Nanobody mutations against bacterial ribosomal protein uS4

The target is bacterial small ribosomal subunit protein uS4, with this sequence: MAHYSGPRLRKVRALGVSLPGLTHKEPDKRKLPPGEAGSQHRRRRLSTYRMQLTEKQKIRFNYGLSEKQLRNYYEEAARHTGETGKIMLQLIERRLDNIVARSGFVSTIPAARQLVAHGHVTVNGRRVDIPSYLVGVGDVVSLREKSRDLKVVVDNIAQGRGIGVPAFLEVDPMNRKVFVKALPSREDIPLDVQERMVVEFYSK

The starting nanobody (VHH), numbered sequentially along its chain, is: QLQLVESGGGLVQAGGSLRLSCTASGSTYGMGWFRQGPGKEREFVAYILDDGSWTYYADSVKGRFTISRDNAKNTLYLQMNSLKSEDTAVYYCAATTKEYGGRHVWGKGTRVTVSS

In silico complex, binder last:
Amino acid sequence: MAHYSGPRLRKVRALGVSLPGLTHKEPDKRKLPPGEAGSQHRRRRLSTYRMQLTEKQKIRFNYGLSEKQLRNYYEEAARHTGETGKIMLQLIERRLDNIVARSGFVSTIPAARQLVAHGHVTVNGRRVDIPSYLVGVGDVVSLREKSRDLKVVVDNIAQGRGIGVPAFLEVDPMNRKVFVKALPSREDIPLDVQERMVVEFYSK
Amino acid sequence: QLQLVESGGGLVQAGGSLRLSCTASGSTYGMGWFRQGPGKEREFVAYILDDGSWTYYADSVKGRFTISRDNAKNTLYLQMNSLKSEDTAVYYCAATTKEYGGRHVWGKGTRVTVSS
């Protein structure tokens, strides 16, 4: 059965960047964005609003967030001292679905979200089926014993496909566990995004 | 309120040994050690689950440090051997509570200084 890649690849092409949490496909960087080429492309590139919107949509599509969810992360980040854009990405990177994807048990955030929502994942020994659950330093994220041998998990661990294990995580594949040893830094986040422009979009 | 009390820090020459202890006032899911060196961010050292089913060490301490616990005494230990000047830090005991969502409790820390 062929793998479905339709809407995910269209989003990669529309944004012109890699969305490693959504798909492994890379954009064709030589192609113009969808729509009319040439002069209209230049006019769209000059719009401050459209540039900010594009950066916002990179985050939404990479992590699979609703507009309301992303705005909520922005508002929470804005309450903290520091660089709002980096704090916002740190909060989003700490989502349980993202942690499961970054651990390498599955290769994408949509796959990890399904694993979480279907009750296959524990945090500190207790089942958590909320993909947006924020994982913190010192948390142990695991697969339930009944779920450790799911075909998708076994295949993914064997093949090493995925977004890549960041420095803030320690993964023990044999025991199907991941330990969160630090808060994520911007360097841990592989998404090519100018988060400052997303902050500007919401600050109006 | 779960409380953690560390002890065993001190001054030691490079190549020496120290044993850190941390006593918890109540039940935990797991406990571990973190450390913060001068001008550095806090970093993970070692972790152990209450039931002993899993232990994990940072690469920088594997083979030199051993984490263990005595559940009857609610006490966590860190045996530190072959100490290096890079191990100089304040060592914090940390615990994960058993409640849903698991809150993290930290001790006040105990200082370890390794002289060359």
């Amino acid at each position: 059965m062929a793998h479905y890649s339709g809407p995910r690849l269209r989003k990669v092409r529309a944004l012109g960047v890699s969305l490693p949490g959504l798909t492994h496909k890379e954009p064709d960087k030589r192609k113009l964005p969808p729509g009319e080429a040439g002069s209209q492309h230049r006019r769209r590139r000059l719009s401050t609003y459209r540039m900010q919107l594009t950066e916002k949509q990179k985050i939404r599509f990479n992590y699979g967030l609703s507009e309301k969810q992303l705005r909520n992360y922005y508002e929470e980040a804005a309450r903290h001292t520091g660089e709002t854009g980096k704090i916002m990405l740190q909060l989003i990177e700490r989502r349980l679905d993202n942690i499961v994807a970054r651990s390498g048990f599955v290769s994408t955030i949509p796959a990890a979200r399904q694993l979480v929502a279907h009750g296959h994942v524990t945090v500190n020994g207790r089942r958590v089926d909320i993909p947006s659950y924020l994982v913190g330093v010192g948390d142990v994220v695991s697969l339930r014993e009944k779920s450790r041998d799911l075909k998708v998990v076994v295949d993914n661990i064997a093949q090493g496909r995925g977004i890549g294990v960041p420095a803030f995580l320690e993964v023990d594949p044999m025991n199907r566990k991941v330990f969160v040893k630090a808060l994520p830094s911007r360097e841990d986040i592989p998404l090519d995004v100018q988060e400052r422009m997303v902050v500007e979009f919401y600050s109006k | 309120q779960l409380q953690l009390v560390e002890s065993g820090g001190g001054l030691v020459q490079a190549g020496g040994s120290l044993r850190l202890s941390c006593t918890a006032s109540g039940s935990t899911y797991g406990m571990g050690w973190f450390r913060q060196g001068p001008g550095k961010e806090r970093e993970f050292v070692a972790y152990i689950l209450d039931d002993g089913s899993w232990t994990y060490y940072a690469d920088s301490v594997k083979g030199r440090f051993t984490i263990s616990r005595d559940n009857a005494k609610n006490t966590l230990y860190l045996q530190m051997n072959s100490l290096k000047s890079e191990d100089t830090a304040v060592y914090y005991c940390a615990a994960t509570t058993k409640e849903y969502g698991g809150r993290h409790v930290w001790g006040k820390g105990t200082r370890v200084t390794v002289s060359s």

All structures and effects on binding described here are computed predictions, not measurements.

1. The first mutant carries Y29R, which is expected to hurt binding. The mutation trades an aromatic ring in the binder's first CDR for a flexible, positively charged side chain. Neither this mutant nor its parent, the starting sequence, can be placed reliably on the target, so there are no contacts to explain the result.

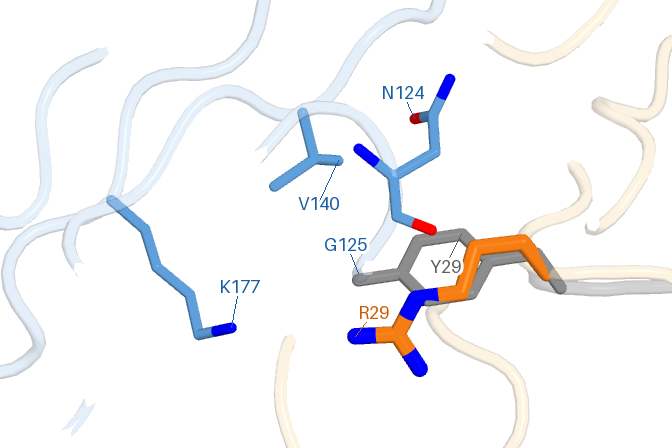
Y29R with target Asn124, Gly125, Val140 and Lys177, showing the old side chain in gray, the new one in orange and the target residues in blue. In every panel, a dashed line is a polar contact in that particular model; the discussion ignores those that don't recur across predictions.

2. Y29S, E99Q and G102Y together are expected to hurt. The binder loses its ring at position 29, while CDR3 gives up a negative charge at 99 and gains a bulky aromatic at 102. The binding mode remains uncertain, and the three effects cannot be separated. The starting sequence stays the parent.

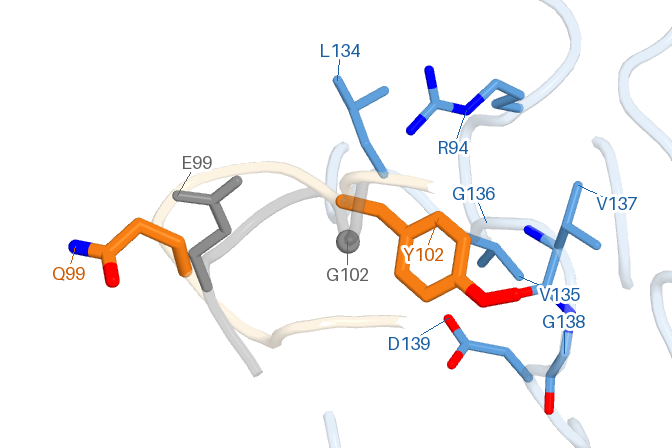
G102Y and E99Q near target Arg94, Val137, Gly138 and Asp139, with the parent laid onto the mutant's pose.

3. Next come Y29N, W54Q and G101V, a set predicted to hurt binding. Two binder aromatics become polar amides, and a CDR3 glycine becomes a more restrictive, branched valine. Without a trustworthy pose, no particular interaction can be blamed. None of the three is kept.

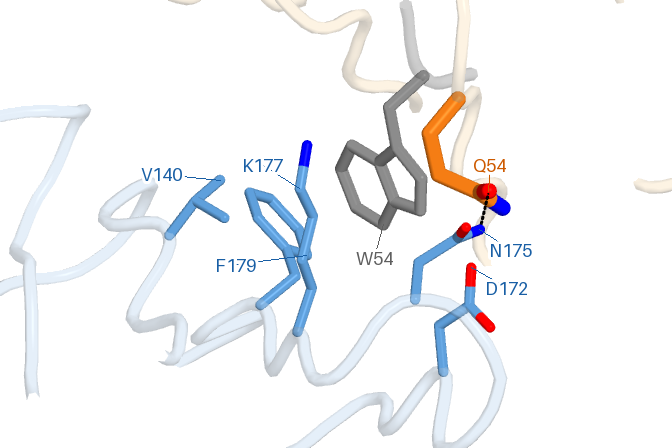
W54Q beside target Val140, Asp172, Lys177 and Phe179.

4. Combining Y29F, E99S and R103P is expected to hurt. Binder position 29 keeps its ring but loses the hydroxyl, and CDR3 exchanges two charged residues for a serine and a backbone-constraining proline. The complex is again too uncertain to interpret, and the parent is unchanged.

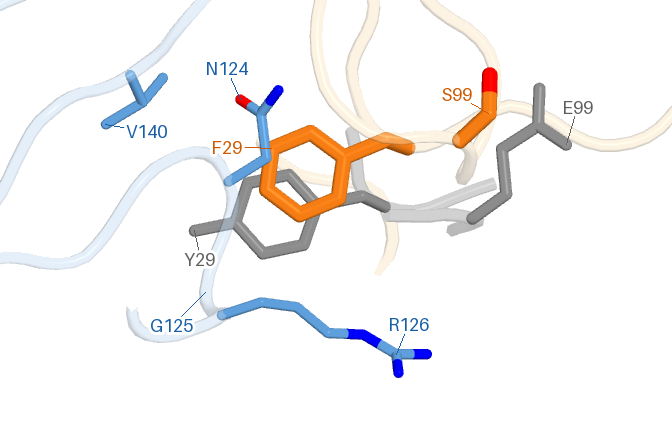
Y29F and E99S with target Asn124, Gly125, Arg126 and Val140.

5. The single mutation G102I is expected to help a great deal. The nanobody now takes up a well-defined position, with its Ile102 lying against target Arg126 and Tyr133 and making a backbone hydrogen bond to target Asn124. Isoleucine offers a nonpolar surface suited to an aromatic ring and the aliphatic part of an arginine, and it allows less backbone motion than glycine. Either property could be what settles CDR3 against this target loop, at least in this background. This mutant becomes the parent.

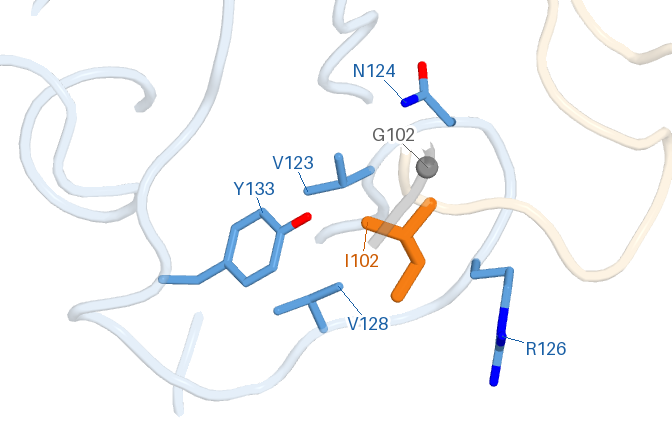
G102I among target Val123, Asn124, Arg126, Val128 and Tyr133.

6. Y56H, T97S and K98L come as a group and are predicted to help greatly. Binder Tyr56 rests against Glu170 and Phe179 on the target's strands, and His56 keeps both contacts while adding a hydrogen bond to Glu170. In CDR3, Lys98 has no lasting contact, whereas Leu98 meets target Gly125 and forms a backbone hydrogen bond to target Arg126. Removing a positive charge near that arginine may make the approach easier.

Neither Thr97 nor Ser97 engages the target consistently, and elsewhere binder Leu49 gains contact with target Val140. This comparison alone cannot divide the credit. All three mutations pass into the new parent.

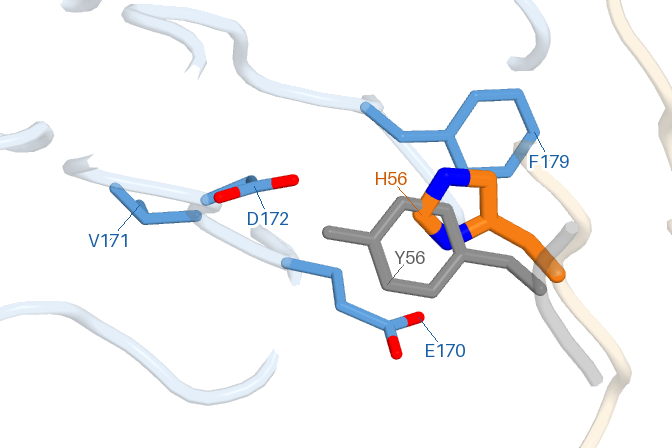
Y56H next to target Glu170, Val171, Asp172 and Phe179.

7. With Y29Q, H56M and L98W, binding is expected to be badly hurt. Binder Tyr29 sits against target Asn124 and Gly125, but Gln29 only grazes Asn124. Met56 touches target Glu170 and Asp172 without the histidine's hydrogen bond or its contact with Phe179. Trp98 reaches target Val123, Arg126 and Tyr133 but gives up the backbone bond to Arg126.

The whole nanobody shifts, bringing its Phe34, Tyr47 and Trp54 to target Phe179, Gly138 and Asn175, respectively. Meanwhile binder Leu49 leaves target Lys177, and target Asn124 loses both its contact with binder Thr96 and its backbone bond with Ile102. A plausible reading is that the new contacts cannot make up for the disturbed pairing along CDR3. The parent stays.

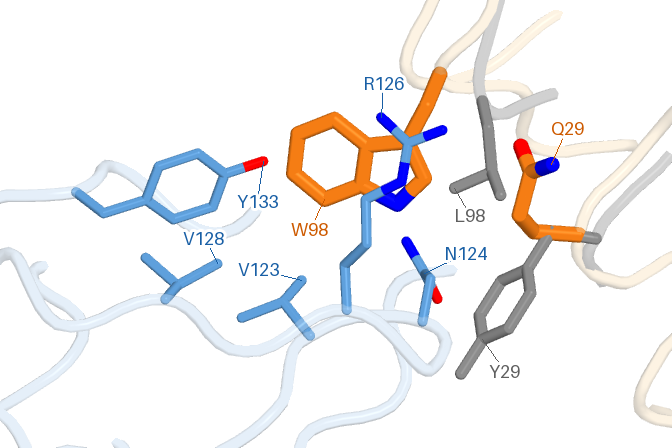
L98W and Y29Q near target Val123, Asn124, Arg126 and Tyr133, with the parent laid onto the mutant's pose.

8. H56Q, T96E and G101L are jointly expected to hurt severely. In the parent, His56 hydrogen-bonds to target Glu170, Thr96 contacts target Asn124, and Gly101 just brushes target Arg126. The mutant has no dependable pose, so the fate of those contacts is unknown. A new charge at 96 or extra bulk at 101 might disturb CDR3, but the glutamine could equally be responsible. The set is dropped.

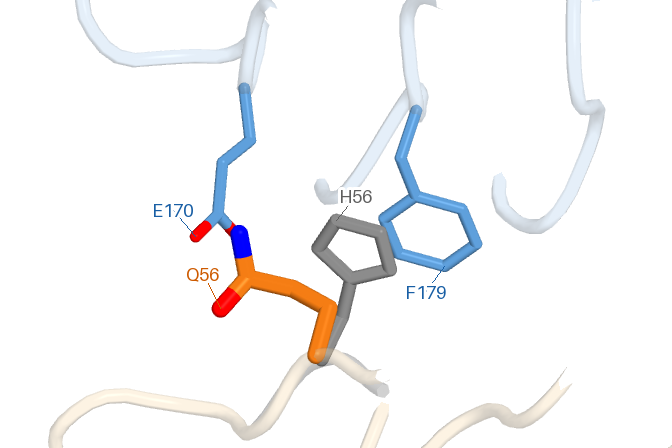
H56Q with target Glu170 and Phe179, with the mutant laid onto the parent's pose.

9. This mutant combines Y47K, I102V and H104Y, and the prediction is that they hurt a lot. All three are interface positions in the parent: Tyr47 covers target Val140 and Phe179, Ile102 lies against target Val123 and Arg126, and His104 meets target Gly138. Lysine is a poor chemical match for the nonpolar patch under position 47. That is only a suspicion, however, because the mutant cannot be positioned with any certainty. The parent is retained.

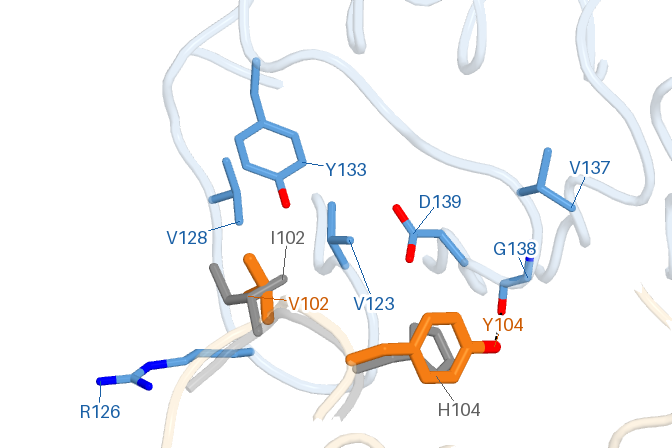
I102V and H104Y with target Val123, Arg126, Tyr133, Gly138 and Asp139.

10. On its own, H56Y is expected to hurt substantially. Tyr56 lies along target Glu170, Val171 and Asp172 and hydrogen-bonds to the Val171 backbone. It loses the histidine's bond to Glu170 and its contact with Phe179, and binder Leu49 comes away from target Val140. This isolates one mutation from mutant 6 and shows that histidine is favored over tyrosine in this parent. Perhaps the larger ring fits poorly among the present neighbors, which include binder Trp54. His56 stays.

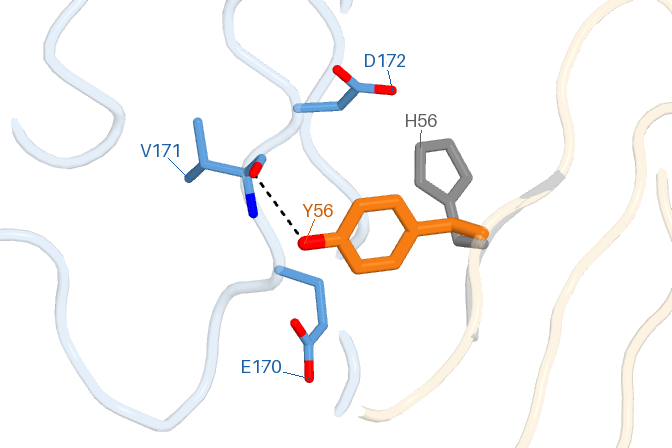
H56Y near target Glu170, Val171 and Asp172, with the parent laid onto the mutant's pose.

11. W54T, H56Y and I102G together are expected to leave binding about the same. Binder Trp54 spreads over target Val140, Asp172, Lys177 and Phe179 and hydrogen-bonds to Asp172, while Thr54 makes no persistent contact. Tyr56 here touches target Glu170 and Phe179. Gly102 keeps the backbone bond to target Asn124 but has no side chain to offer Val123 and Arg126.

The contacts do not explain why these losses cost so little. A smaller residue at 54 may give Tyr56 room, though that is untested. Evidently the large effects in mutants 5 and 10 depend on the surrounding sequence. The parent does not change.

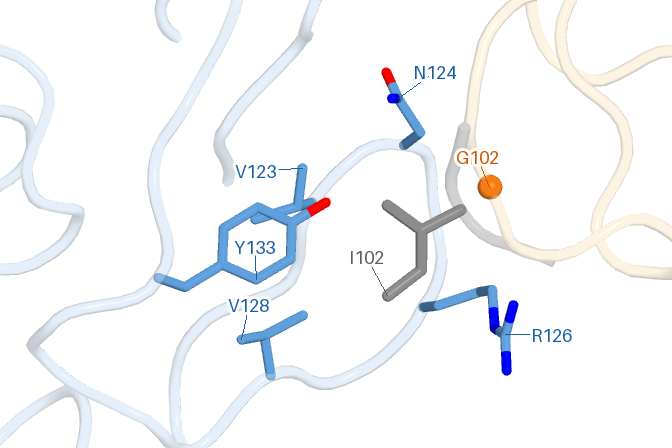
I102G with target Val123, Asn124, Arg126, Val128 and Tyr133.

12. Introducing Y47I, W54L and I102L is predicted to hurt heavily. The parent's Tyr47 and Trp54 both cover target Val140 and Phe179, and its Ile102 sits by target Val123 and Arg126. All the replacements are hydrophobic, yet no reliable binding mode remains. Shape may therefore matter as well as hydrophobicity, although the lost rings cannot be separated from the altered branching at 102. None is carried forward.

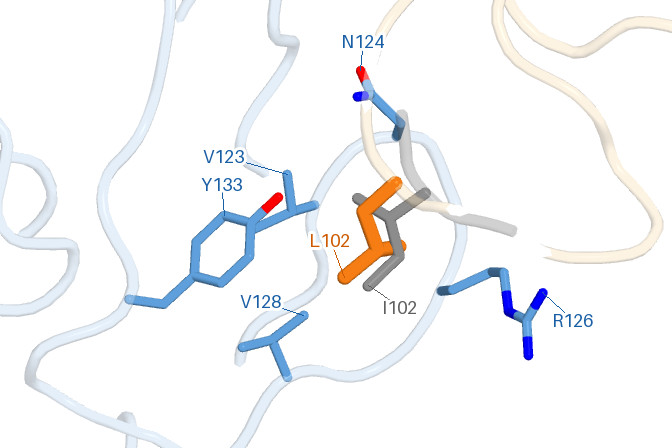
I102L beside target Val123, Asn124, Arg126, Val128 and Tyr133.

13. The combination of Y47F, H56V and L98A is expected to help. Phe47 holds the same contacts with target Val140 and Phe179 as tyrosine, suggesting that the hydroxyl is dispensable. Val56 gives up the hydrogen bond to target Glu170 but still touches Glu170 and Phe179, and it also reaches Lys181. Ala98 loses contact with target Gly125 while preserving the backbone bond to Arg126, which needs no large side chain.

Elsewhere, binder Tyr29 gains contact with target Val140 and a hydrogen bond to target Lys177. Binder Trp54 picks up target Glu170 and loses its hydrogen bond to Asp172, and binder Leu49 leaves Val140. The gain belongs to the set as a whole, and this mutant becomes the parent.

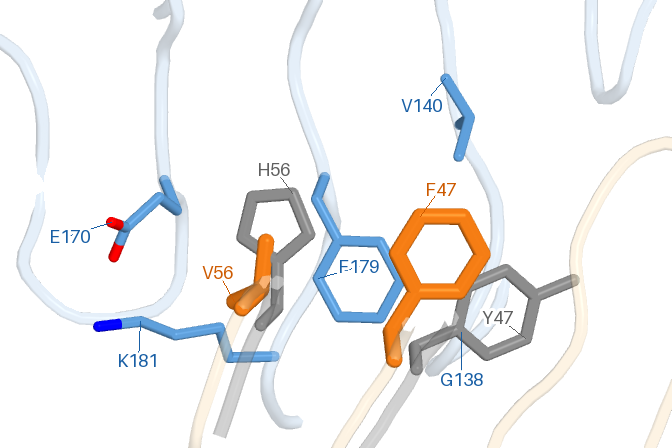
H56V and Y47F with target Val140, Glu170, Phe179 and Lys181.

14. V56Y, A98L and I102G, taken together, are expected to hurt sharply. They replace the compact valine next to target Phe179, enlarge the residue bonded to target Arg126, and remove the side chain that meets target Val123, Arg126 and Tyr133. No credible pose remains to show which matters most. This sequence differs from mutant 11 only in having Phe47 and Trp54, which fits the idea that Tyr56 and Trp54 go poorly together but does not prove it. The parent stands.

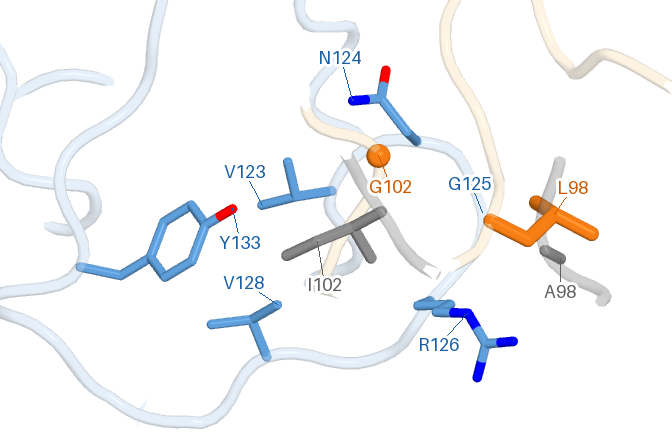
I102G and A98L with target Val123, Asn124, Gly125, Arg126 and Tyr133.

15. Y29H alone is expected to make little difference. His29 keeps the tyrosine's contacts with target Asn124, Gly125 and Val140 but lacks its hydrogen bond to Lys177, while binder Ala98 gains a packing contact with target Arg126. Either ring seems able to cover this surface, and the bond to Lys177 appears to be optional. The parent keeps Tyr29.

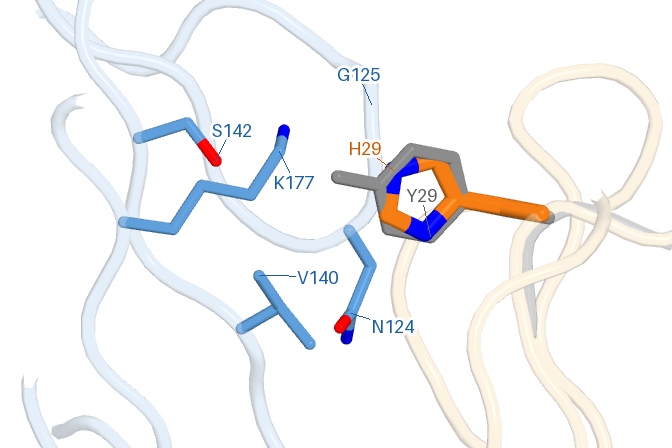
Y29H near target Asn124, Gly125, Val140 and Lys177.

The best design overall is mutant 13, which differs from the start by Y47F, Y56V, T97S, K98A and G102I. It has a confidently modelled interface and is predicted to bind far better than the starting nanobody.

Its sequence is: QLQLVESGGGLVQAGGSLRLSCTASGSTYGMGWFRQGPGKEREFVAFILDDGSWTVYADSVKGRFTISRDNAKNTLYLQMNSLKSEDTAVYYCAATSAEYGIRHVWGKGTRVTVSS

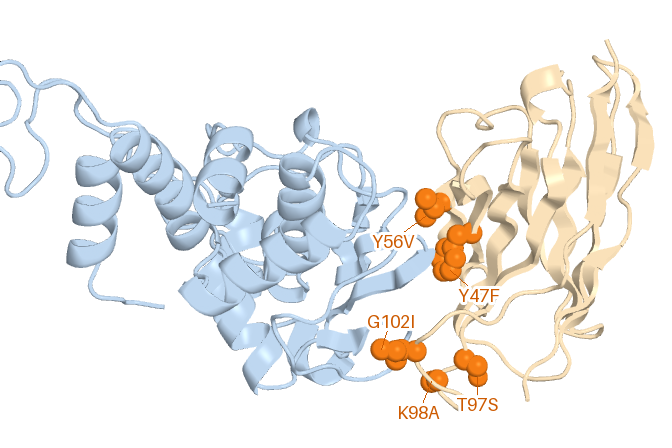
The whole final complex, with the target in pale blue, the binder in pale orange and the side chains that differ from the start as orange spheres.

The predictions favor a binder that engages two neighboring parts of uS4. Along the target loop from Asn124 to Arg126, they favor backbone hydrogen bonds from binder positions 98 and 102, supported by Thr96 and by a tyrosine or histidine ring at 29. Alanine and leucine both allow the bond at 98. Isoleucine is the best-supported choice at 102, where it also meets target Val123 and Tyr133, although glycine is tolerated in one combination.

On the target's strands, around Val140, Glu170 and Phe179, the predictions favor an aromatic residue at binder position 47 and a fairly compact one, valine or histidine, at 56. Binder Trp54 covers much of this face but is not indispensable in every background. Binder Phe34, Phe44, Leu49 and His104 complete the modelled interface, and binder Lys62 lies near the like charge of target Lys181, but none of these is tested alone.

The clearest thing to avoid is Tyr56 while Trp54 is present. Arginine at 29 is also disfavored in the starting background. Nonaromatic residues at 47, glutamate at 96 and tryptophan at 98 deserve caution, though the predictions against them come only from mutants with several changes.